# A minibinder against a Bradyrhizobium methyltransferase family protein

The target was a methyltransferase family protein from Bradyrhizobium.

Target sequence: MTTNAFSDLTRLINGYQISQAIHVAARLGIADHLSHGPLSSNELARLSGSHPRTLYRLLRALASAGVFHEAENKTFSLTAMGECLRSDSPTPLDGWAAYVGRPYAWQAWGHLEHSVRTGENAFRHLNGQGVWEYRSTRPDE

Starting binder sequence: MTEKEQIEKTLDDFKTNAKLQLIISDNEEEIERYLKMRNEMKEANDKGDESVTVESAESLYLEFLEALQ

Backbone model:
Amino acid sequence: MTTNAFSDLTRLINGYQISQAIHVAARLGIADHLSHGPLSSNELARLSGSHPRTLYRLLRALASAGVFHEAENKTFSLTAMGECLRSDSPTPLDGWAAYVGRPYAWQAWGHLEHSVRTGENAFRHLNGQGVWEYRSTRPDE
Amino acid sequence: MTEKEQIEKTLDDFKTNAKLQLIISDNEEEIERYLKMRNEMKEANDKGDESVTVESAESLYLEFLEALQ
Repeated sequence: MTTNAFSDLTRLINGYQISQAIHVAARLGIADHLSHGPLSSNELARLSGSHPRTLYRLLRALASAGVFHEAENKTFSLTAMGECLRSDSPTPLDGWAAYVGRPYAWQAWGHLEHSVRTGENAFRHLNGQGVWEYRSTRPDE
Repeated sequence: MTEKEQIEKTLDDFKTNAKLQLIISDNEEEIERYLKMRNEMKEANDKGDESVTVESAESLYLEFLEALQ
């Protein structure tokens, strides 16, 4: 692997974008929909109840990241990486992916600076400041 | 990439994730327990213990991730 400090660091900084994209694909069950063969973004949007044009953009971004493969006929299929998101995979990552992007998990990381400055962990801080009430009213996020 | 190198990468990613989780989580004792298990597997892999496999490293890391939920 060639070392390129700019490229390596931008990939890490932009990791939040790819993390959310994978989270959404997991929430929509995309990998399970693809378990029996390639499908178009329109078919996947119908199966997942999502907006077709926006889903197409998401799928292309994830194909660029190697999670899916886009064929010349505009269908998408699983790569070896994408197979890990199937619920029936031997070591499935669909549950973790569906969890990490939820607002309460995401907000805890968003308060990391407070933890670094004070030593207080983000979940205790957020619970004491009313984030517990927010999470309780939106358990599916 | 060799199987030994794949195991090392998985365990390195695991270590980095666990260290960051120690900053934000209120379940430090459980995270430290998983780090100990990760370190034992890393040591075994370094010594060439053939019972350490890509799947066993991935399964341990997945178990840790599930415990965070």

All structures and outcomes here were predicted by computer, and none was confirmed by experiment.

## The end of helix 1 and the adjoining loop

The first variant made two mutations, S25Q and D26T, in the loop after the binder's first helix. Both original residues grazed the target's Asn121, and Asp26 also brushed Arg124. The variant came out far behind the starting design in the prediction. It could not be placed on the target with confidence, so its contacts offered no explanation.

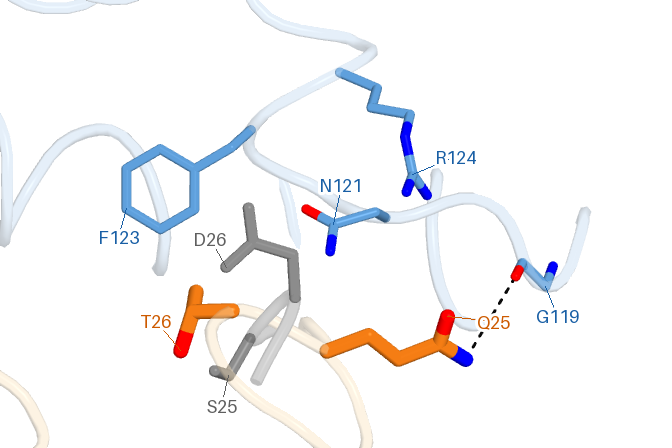
S25Q and D26T near the target's Gly119, Asn121, Phe123 and Arg124, with old side chains in gray, new ones in orange and target residues in blue. Each close-up shows one of several predicted models, with close polar atoms joined by dashes; the discussion ignores those that don't recur across predictions.

I23R replaced a helix 1 isoleucine that packed against the target's Leu112. This variant was predicted to bind more weakly than the start. Arg23 formed hydrogen bonds to the target's Ser115 and Gly119 and, through its backbone, to Asn121 and Ala122, but lost Leu112. Hydrogen bonds must compete with water, and these probably did not repay the lost hydrophobic packing.

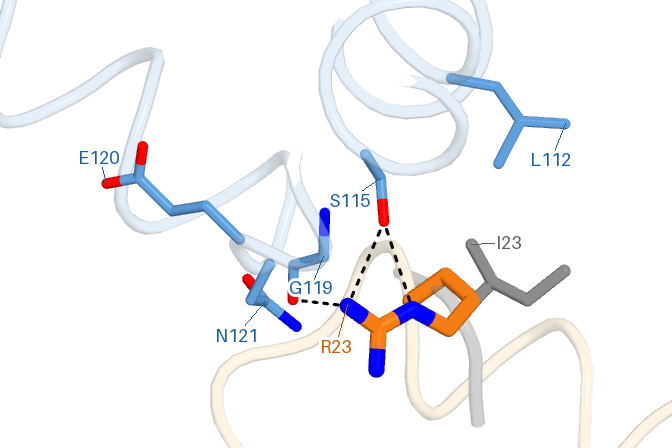
I23R beside the target's Leu112, Ser115, Gly119 and Asn121.

## Helix 3 and the target surface from Thr91 to Trp96

In helix 3 of the binder, Leu62 rested on the target's Thr91 and Pro92. Mutation L62R came out behind in the prediction. Arginine reached the same two residues but found no charged partner, which suggested that this patch preferred a nonpolar cover.

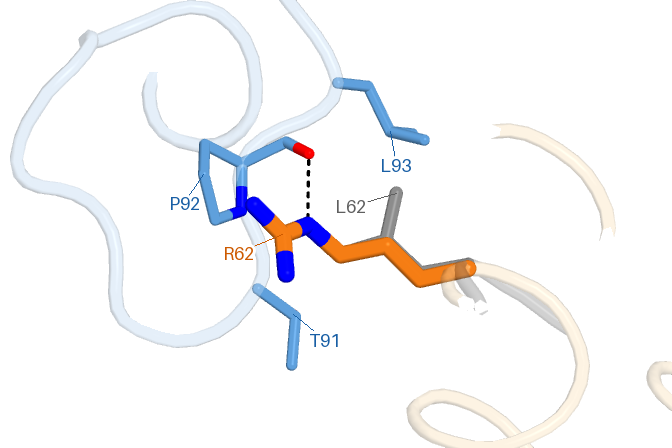
L62R beside the target's Thr91, Pro92 and Leu93.

L62F changed the same leucine, together with L65F, whose leucine lay against the target's Trp96. Binding was predicted to be tighter, and this variant became the current lead. Phe62 kept Thr91 and Pro92, while Phe65 spanned both Leu93 and Trp96. The broad rings probably covered more hydrophobic surface, although neither mutation was tested alone.

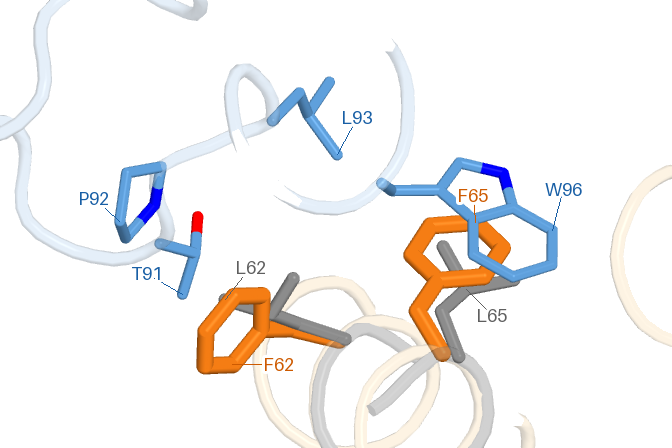
L62F and L65F with the target's Thr91, Pro92, Leu93 and Trp96.

## The side chains facing Leu112 and Trp96

I23L exchanged the binder's isoleucine on the target's Leu112 for its isomer. The prediction put this variant ahead, making it the current lead. Leu23 still packed on Leu112, while the binder's Gln21 loosened from the target's Trp109 and its Ile24 lost backbone hydrogen bonds to Ala122 and Phe123. The contacts did not explain the gain. Leucine branches farther from the backbone and suits helices better, either of which may have helped.

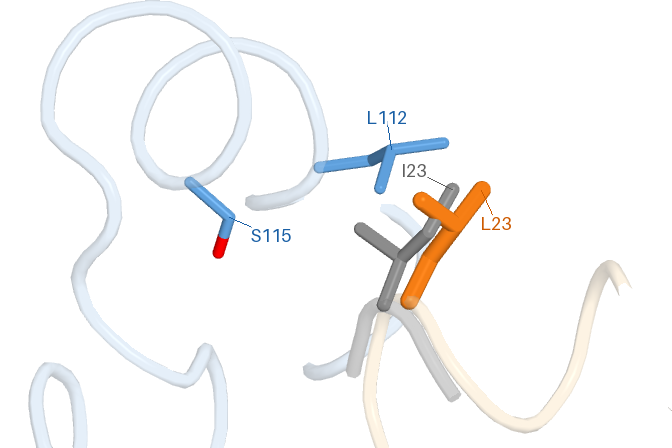
I23L beside the target's Leu112 and Ser115.

F65Y added a hydroxyl to the binder ring that covered the target's Leu93 and Trp96. The variant was predicted to bind more weakly than the current lead. Tyr65 kept both contacts, so a plausible cost was placing a polar group in hydrophobic surroundings without a hydrogen-bond partner.

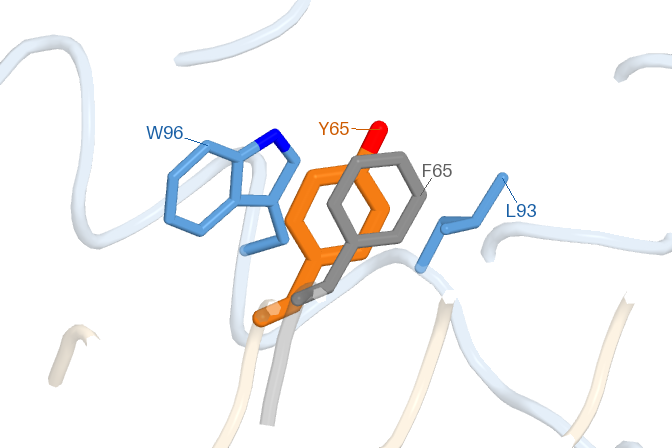
F65Y against the target's Leu93 and Trp96.

## The binder's C-terminal end and position 24

The next variant combined T10V, F14M and L68F. The binder's Thr10 and Phe14 had no steady contact with the target, whereas Leu68 packed on Trp96 and made a backbone hydrogen bond to Tyr99. This combination fell far behind in the prediction. None of the new residues held onto the target, and the binder's Gln69 also left Trp96. A salt bridge appeared between the binder's Asp26 and the target's Arg124, but apparently could not offset the loosened C-terminal end.

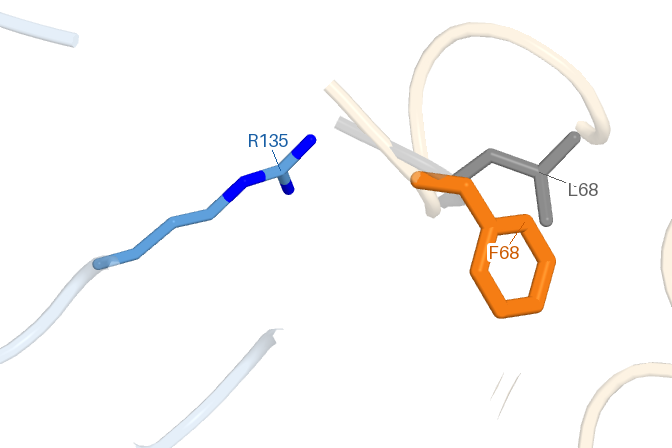
L68F near the target's Arg135, with the old binder laid onto the new pose.

I24V, F62A and F65L made three binder side chains smaller. Ile24 had packed on the target's Trp109 and Ala122, Phe62 on Thr91 and Pro92, and Phe65 on Leu93 and Trp96. Much weaker binding was predicted. Val24 kept only Trp109, Ala62 merely grazed Thr91, and Leu65 kept only Trp96. Reduced packing at all three sites was the likely cause, in unknown proportions.

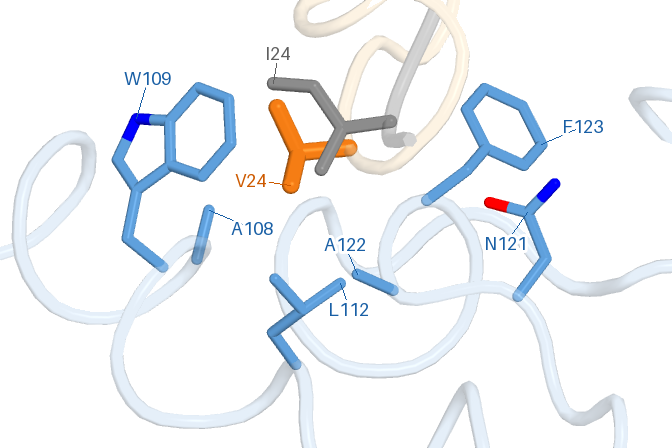
I24V among the target's Ala108, Trp109, Leu112, Ala122 and Phe123.

F14M and L68F were then tried without T10V, again replacing a phenylalanine with no steady target contact and the leucine on the target's Trp96 and Tyr99. The pair came out behind the current lead in the prediction. Met14 made no steady contact, and Phe68 only brushed Tyr99, so losing Trp96 probably mattered. The drop was smaller than with T10V included, hinting that position 10 had an indirect influence.

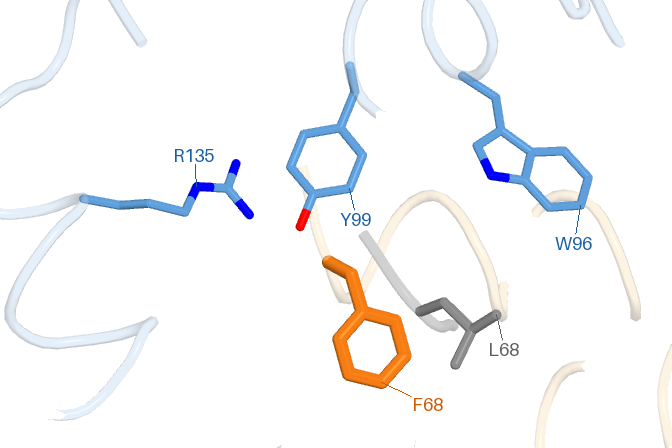
L68F near the target's Trp96, Tyr99 and Arg135.

L68D changed only that leucine, the binder residue lying on the target's Trp96 and bonded to Tyr99. It too was predicted to bind more weakly. Asp68 made no steady contact, and the binder shifted so that its Tyr61 met Trp96 while its Gln69 left it. A short, charged side chain was probably a poor substitute against the tryptophan ring.

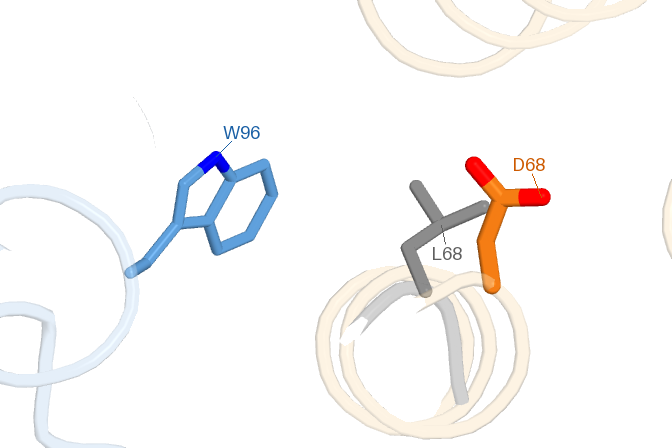
L68D beside the target's Trp96.

Another variant joined I24V, F65V and Q69L. In the current lead, Ile24 touched the target's Trp109 and Ala122, Phe65 touched Leu93 and Trp96, and Gln69 touched Trp96 and Tyr99. The prediction placed the variant behind. Val24 traded Ala122 for Ala108, Val65 lost Leu93, and Leu69 kept the glutamine's partners. The shorter reach of the valines was a plausible cause, though none of the mutations was isolated.

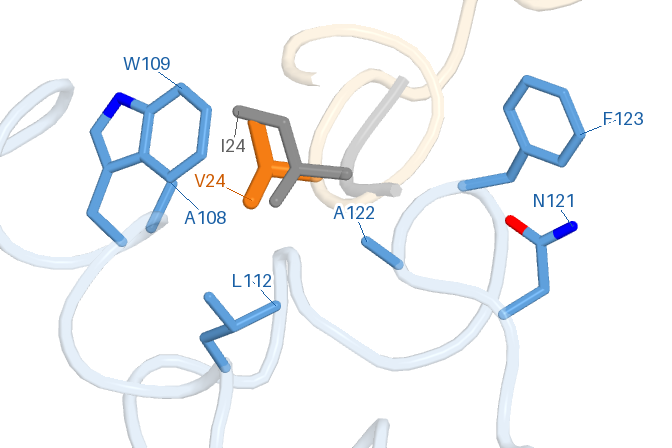
I24V with the target's Ala108, Trp109, Asn121 and Ala122.

## The contacts around Thr91, Trp109 and Leu112

A18L, E58I and S59K altered binder residues that contributed little contact. Ser59 grazed the target's Thr91, while Ala18 and Glu58 had no steady partner, although Glu58 had hydrogen-bonded to Thr91 in the starting design. This variant was predicted to bind more tightly and became the current lead, with all three mutations carried forward. Ile58 packed on Thr91, and the binder's Ile24 gained the target's Phe123. Leu18 and Lys59 made no steady contact. The added nonpolar packing may have supplied the gain, but indirect effects of those two residues remained possible.

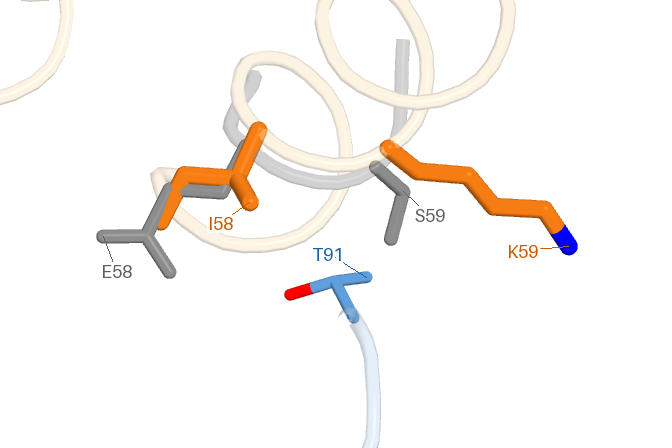
E58I and S59K near the target's Thr91.

Q21A was paired with I24V. The binder's Gln21 lightly touched the target's Trp96 and Trp109, while Ile24 now packed on Trp109, Ala122 and Phe123 and made a backbone hydrogen bond to Asn121. The pair came out behind in the prediction. Ala21 only grazed Trp109, and Val24 lost every partner except Trp109. Valine is just one carbon smaller than isoleucine, yet it had missed Ala122 in each variant containing it, suggesting that the extra reach mattered.

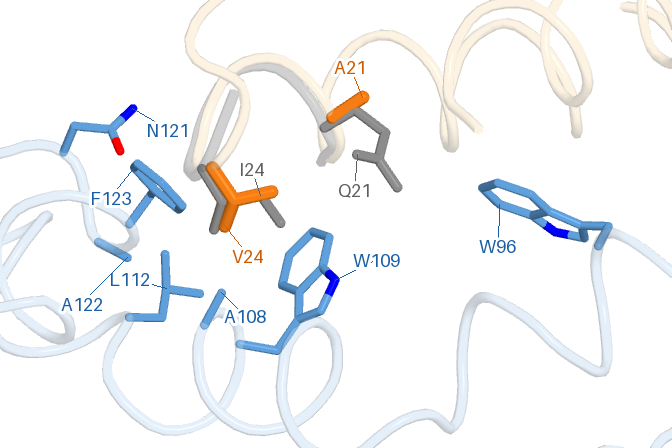
I24V and Q21A with the target's Trp96, Trp109, Ala122 and Phe123.

L23V and I58L replaced the binder residues on the target's Leu112 and Thr91, respectively. The variant was predicted to bind far more weakly. Val23 still met Leu112, but Leu58 had no steady contact, and the backbone hydrogen bonds from the binder's Ile24 and Ser25 to the target's Asn121 disappeared. Both mutations preserved hydrophobicity, so side-chain size and shape were the likelier problem.

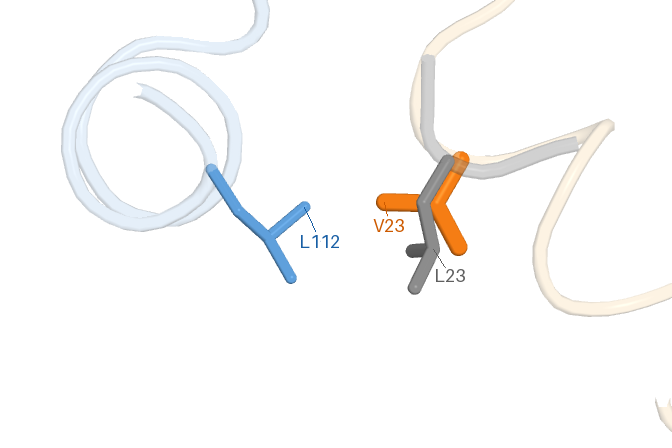
L23V beside the target's Leu112.

L23Q and Q69Y changed the binder's leucine on the target's Leu112 and its glutamine on Trp96 and Tyr99. In the prediction, this variant trailed by a wide margin. Gln23 kept Leu112 and added hydrogen bonds to Ser115 and Ala122, while Tyr69 added Gly95. The binder's Glu28 gained a salt bridge to the target's Arg124, but its Ile24 lost Phe123 and the bond to Asn121. As with Arg23, new polar contacts accompanied a poorer outcome, although Tyr69 could have shared the blame.

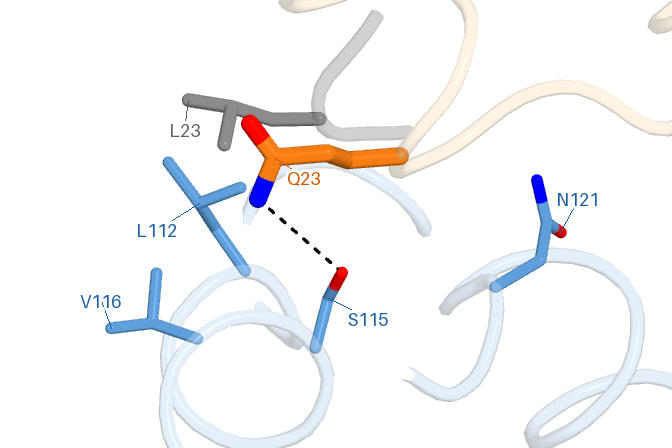
L23Q with the target's Leu112, Ser115, Val116 and Asn121.

## Around the target's two tryptophans

F65Y and L68F together replaced the binder's phenylalanine on the target's Leu93 and Trp96 and its leucine on Trp96. Weaker binding was predicted. Tyr65 retained both partners, but Phe68 only skimmed Trp96 and Tyr99. The binder's Gln69 gained a hydrogen bond to the Trp96 backbone, which apparently did not compensate for the added hydroxyl and looser packing.

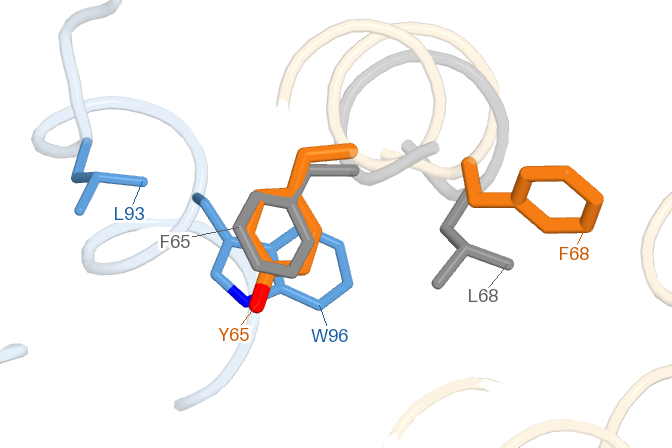
F65Y and L68F beside the target's Leu93 and Trp96.

Q21V and Q69F replaced two binder glutamines, the first grazing the target's Trp96 and Trp109 and the second resting on Trp96 and Tyr99. The variant came out far behind in the prediction. Val21 packed on Trp109, and Phe69 added Gly95 to the existing partners, so the contacts did not account for the drop. Both aromatic substitutions at position 69 had accompanied large losses, but neither was tested alone.

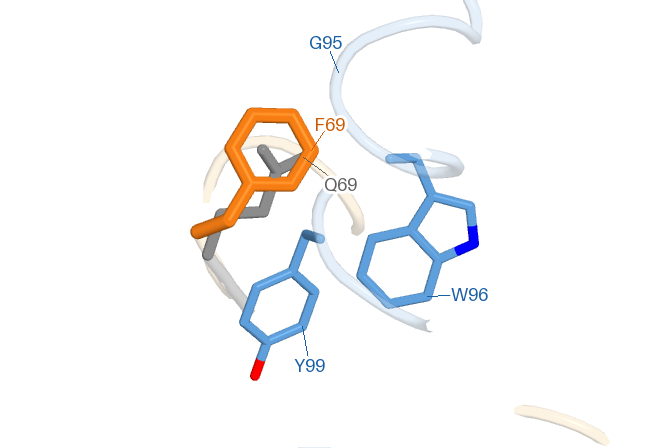
Q69F with the target's Gly95, Trp96 and Tyr99.

L20W, S25T and F65W enlarged three binder residues. Leu20 had packed on the target's Trp109, Ser25 had bonded through its backbone to Asn121, and Phe65 had covered Leu93 and Trp96. This variant was predicted to bind much more weakly. Trp20 added Leu112 and Thr25 kept its bond, but Trp65 lost Leu93. The binder shifted, gaining contacts with the target's Ser115 and Asn121 while its Ile24 left Phe123. The tryptophans may have been too bulky for the earlier fit.

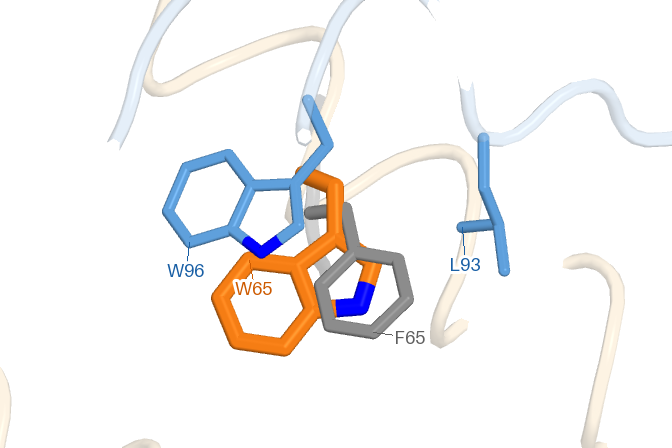
F65W beside the target's Leu93 and Trp96.

## What this target wants from a binder

The best design carried A18L, I23L, E58I, S59K, L62F and L65F. It came out far ahead of the starting design in the prediction, with a confidently modelled interface.

Final binder sequence: MTEKEQIEKTLDDFKTNLKLQLLISDNEEEIERYLKMRNEMKEANDKGDESVTVESAIKLYFEFFEALQ

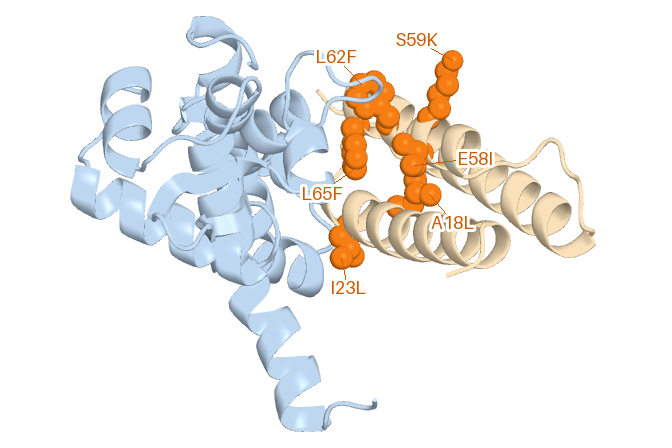
The whole final complex, with the target in pale blue, the binder in pale orange and side chains that differ from the start as orange spheres.

The predictions favored closely fitted hydrophobic side chains on two binder helices. In helix 1, Leu20 lay on the target's Trp109, Leu23 on Leu112, and Ile24 across Trp109, Ala122 and Phe123. The backbones of Ile24 and Ser25 added hydrogen bonds to the target's Asn121.

In helix 3, the predictions favored Ile58 on the target's Thr91, Phe62 on Thr91 and Pro92, Phe65 across Leu93 and Trp96, and Leu68 on Trp96. The binder's terminal Gln69 rested on Trp96 and Tyr99.

Single mutations argued against charge at binder positions 23, 62 and 68 and against a hydroxyl on the ring at 65. Combined mutations argued, less directly, against smaller residues at 23, 24, 62 and 65, leucine at 58, tryptophan at 20 and 65, aromatic rings at 68 and 69, and replacing Gln21, Ser25 or Asp26. Overall, the predictions favored nonpolar side chains of the right size and shape over extra bulk or additional hydrogen bonds.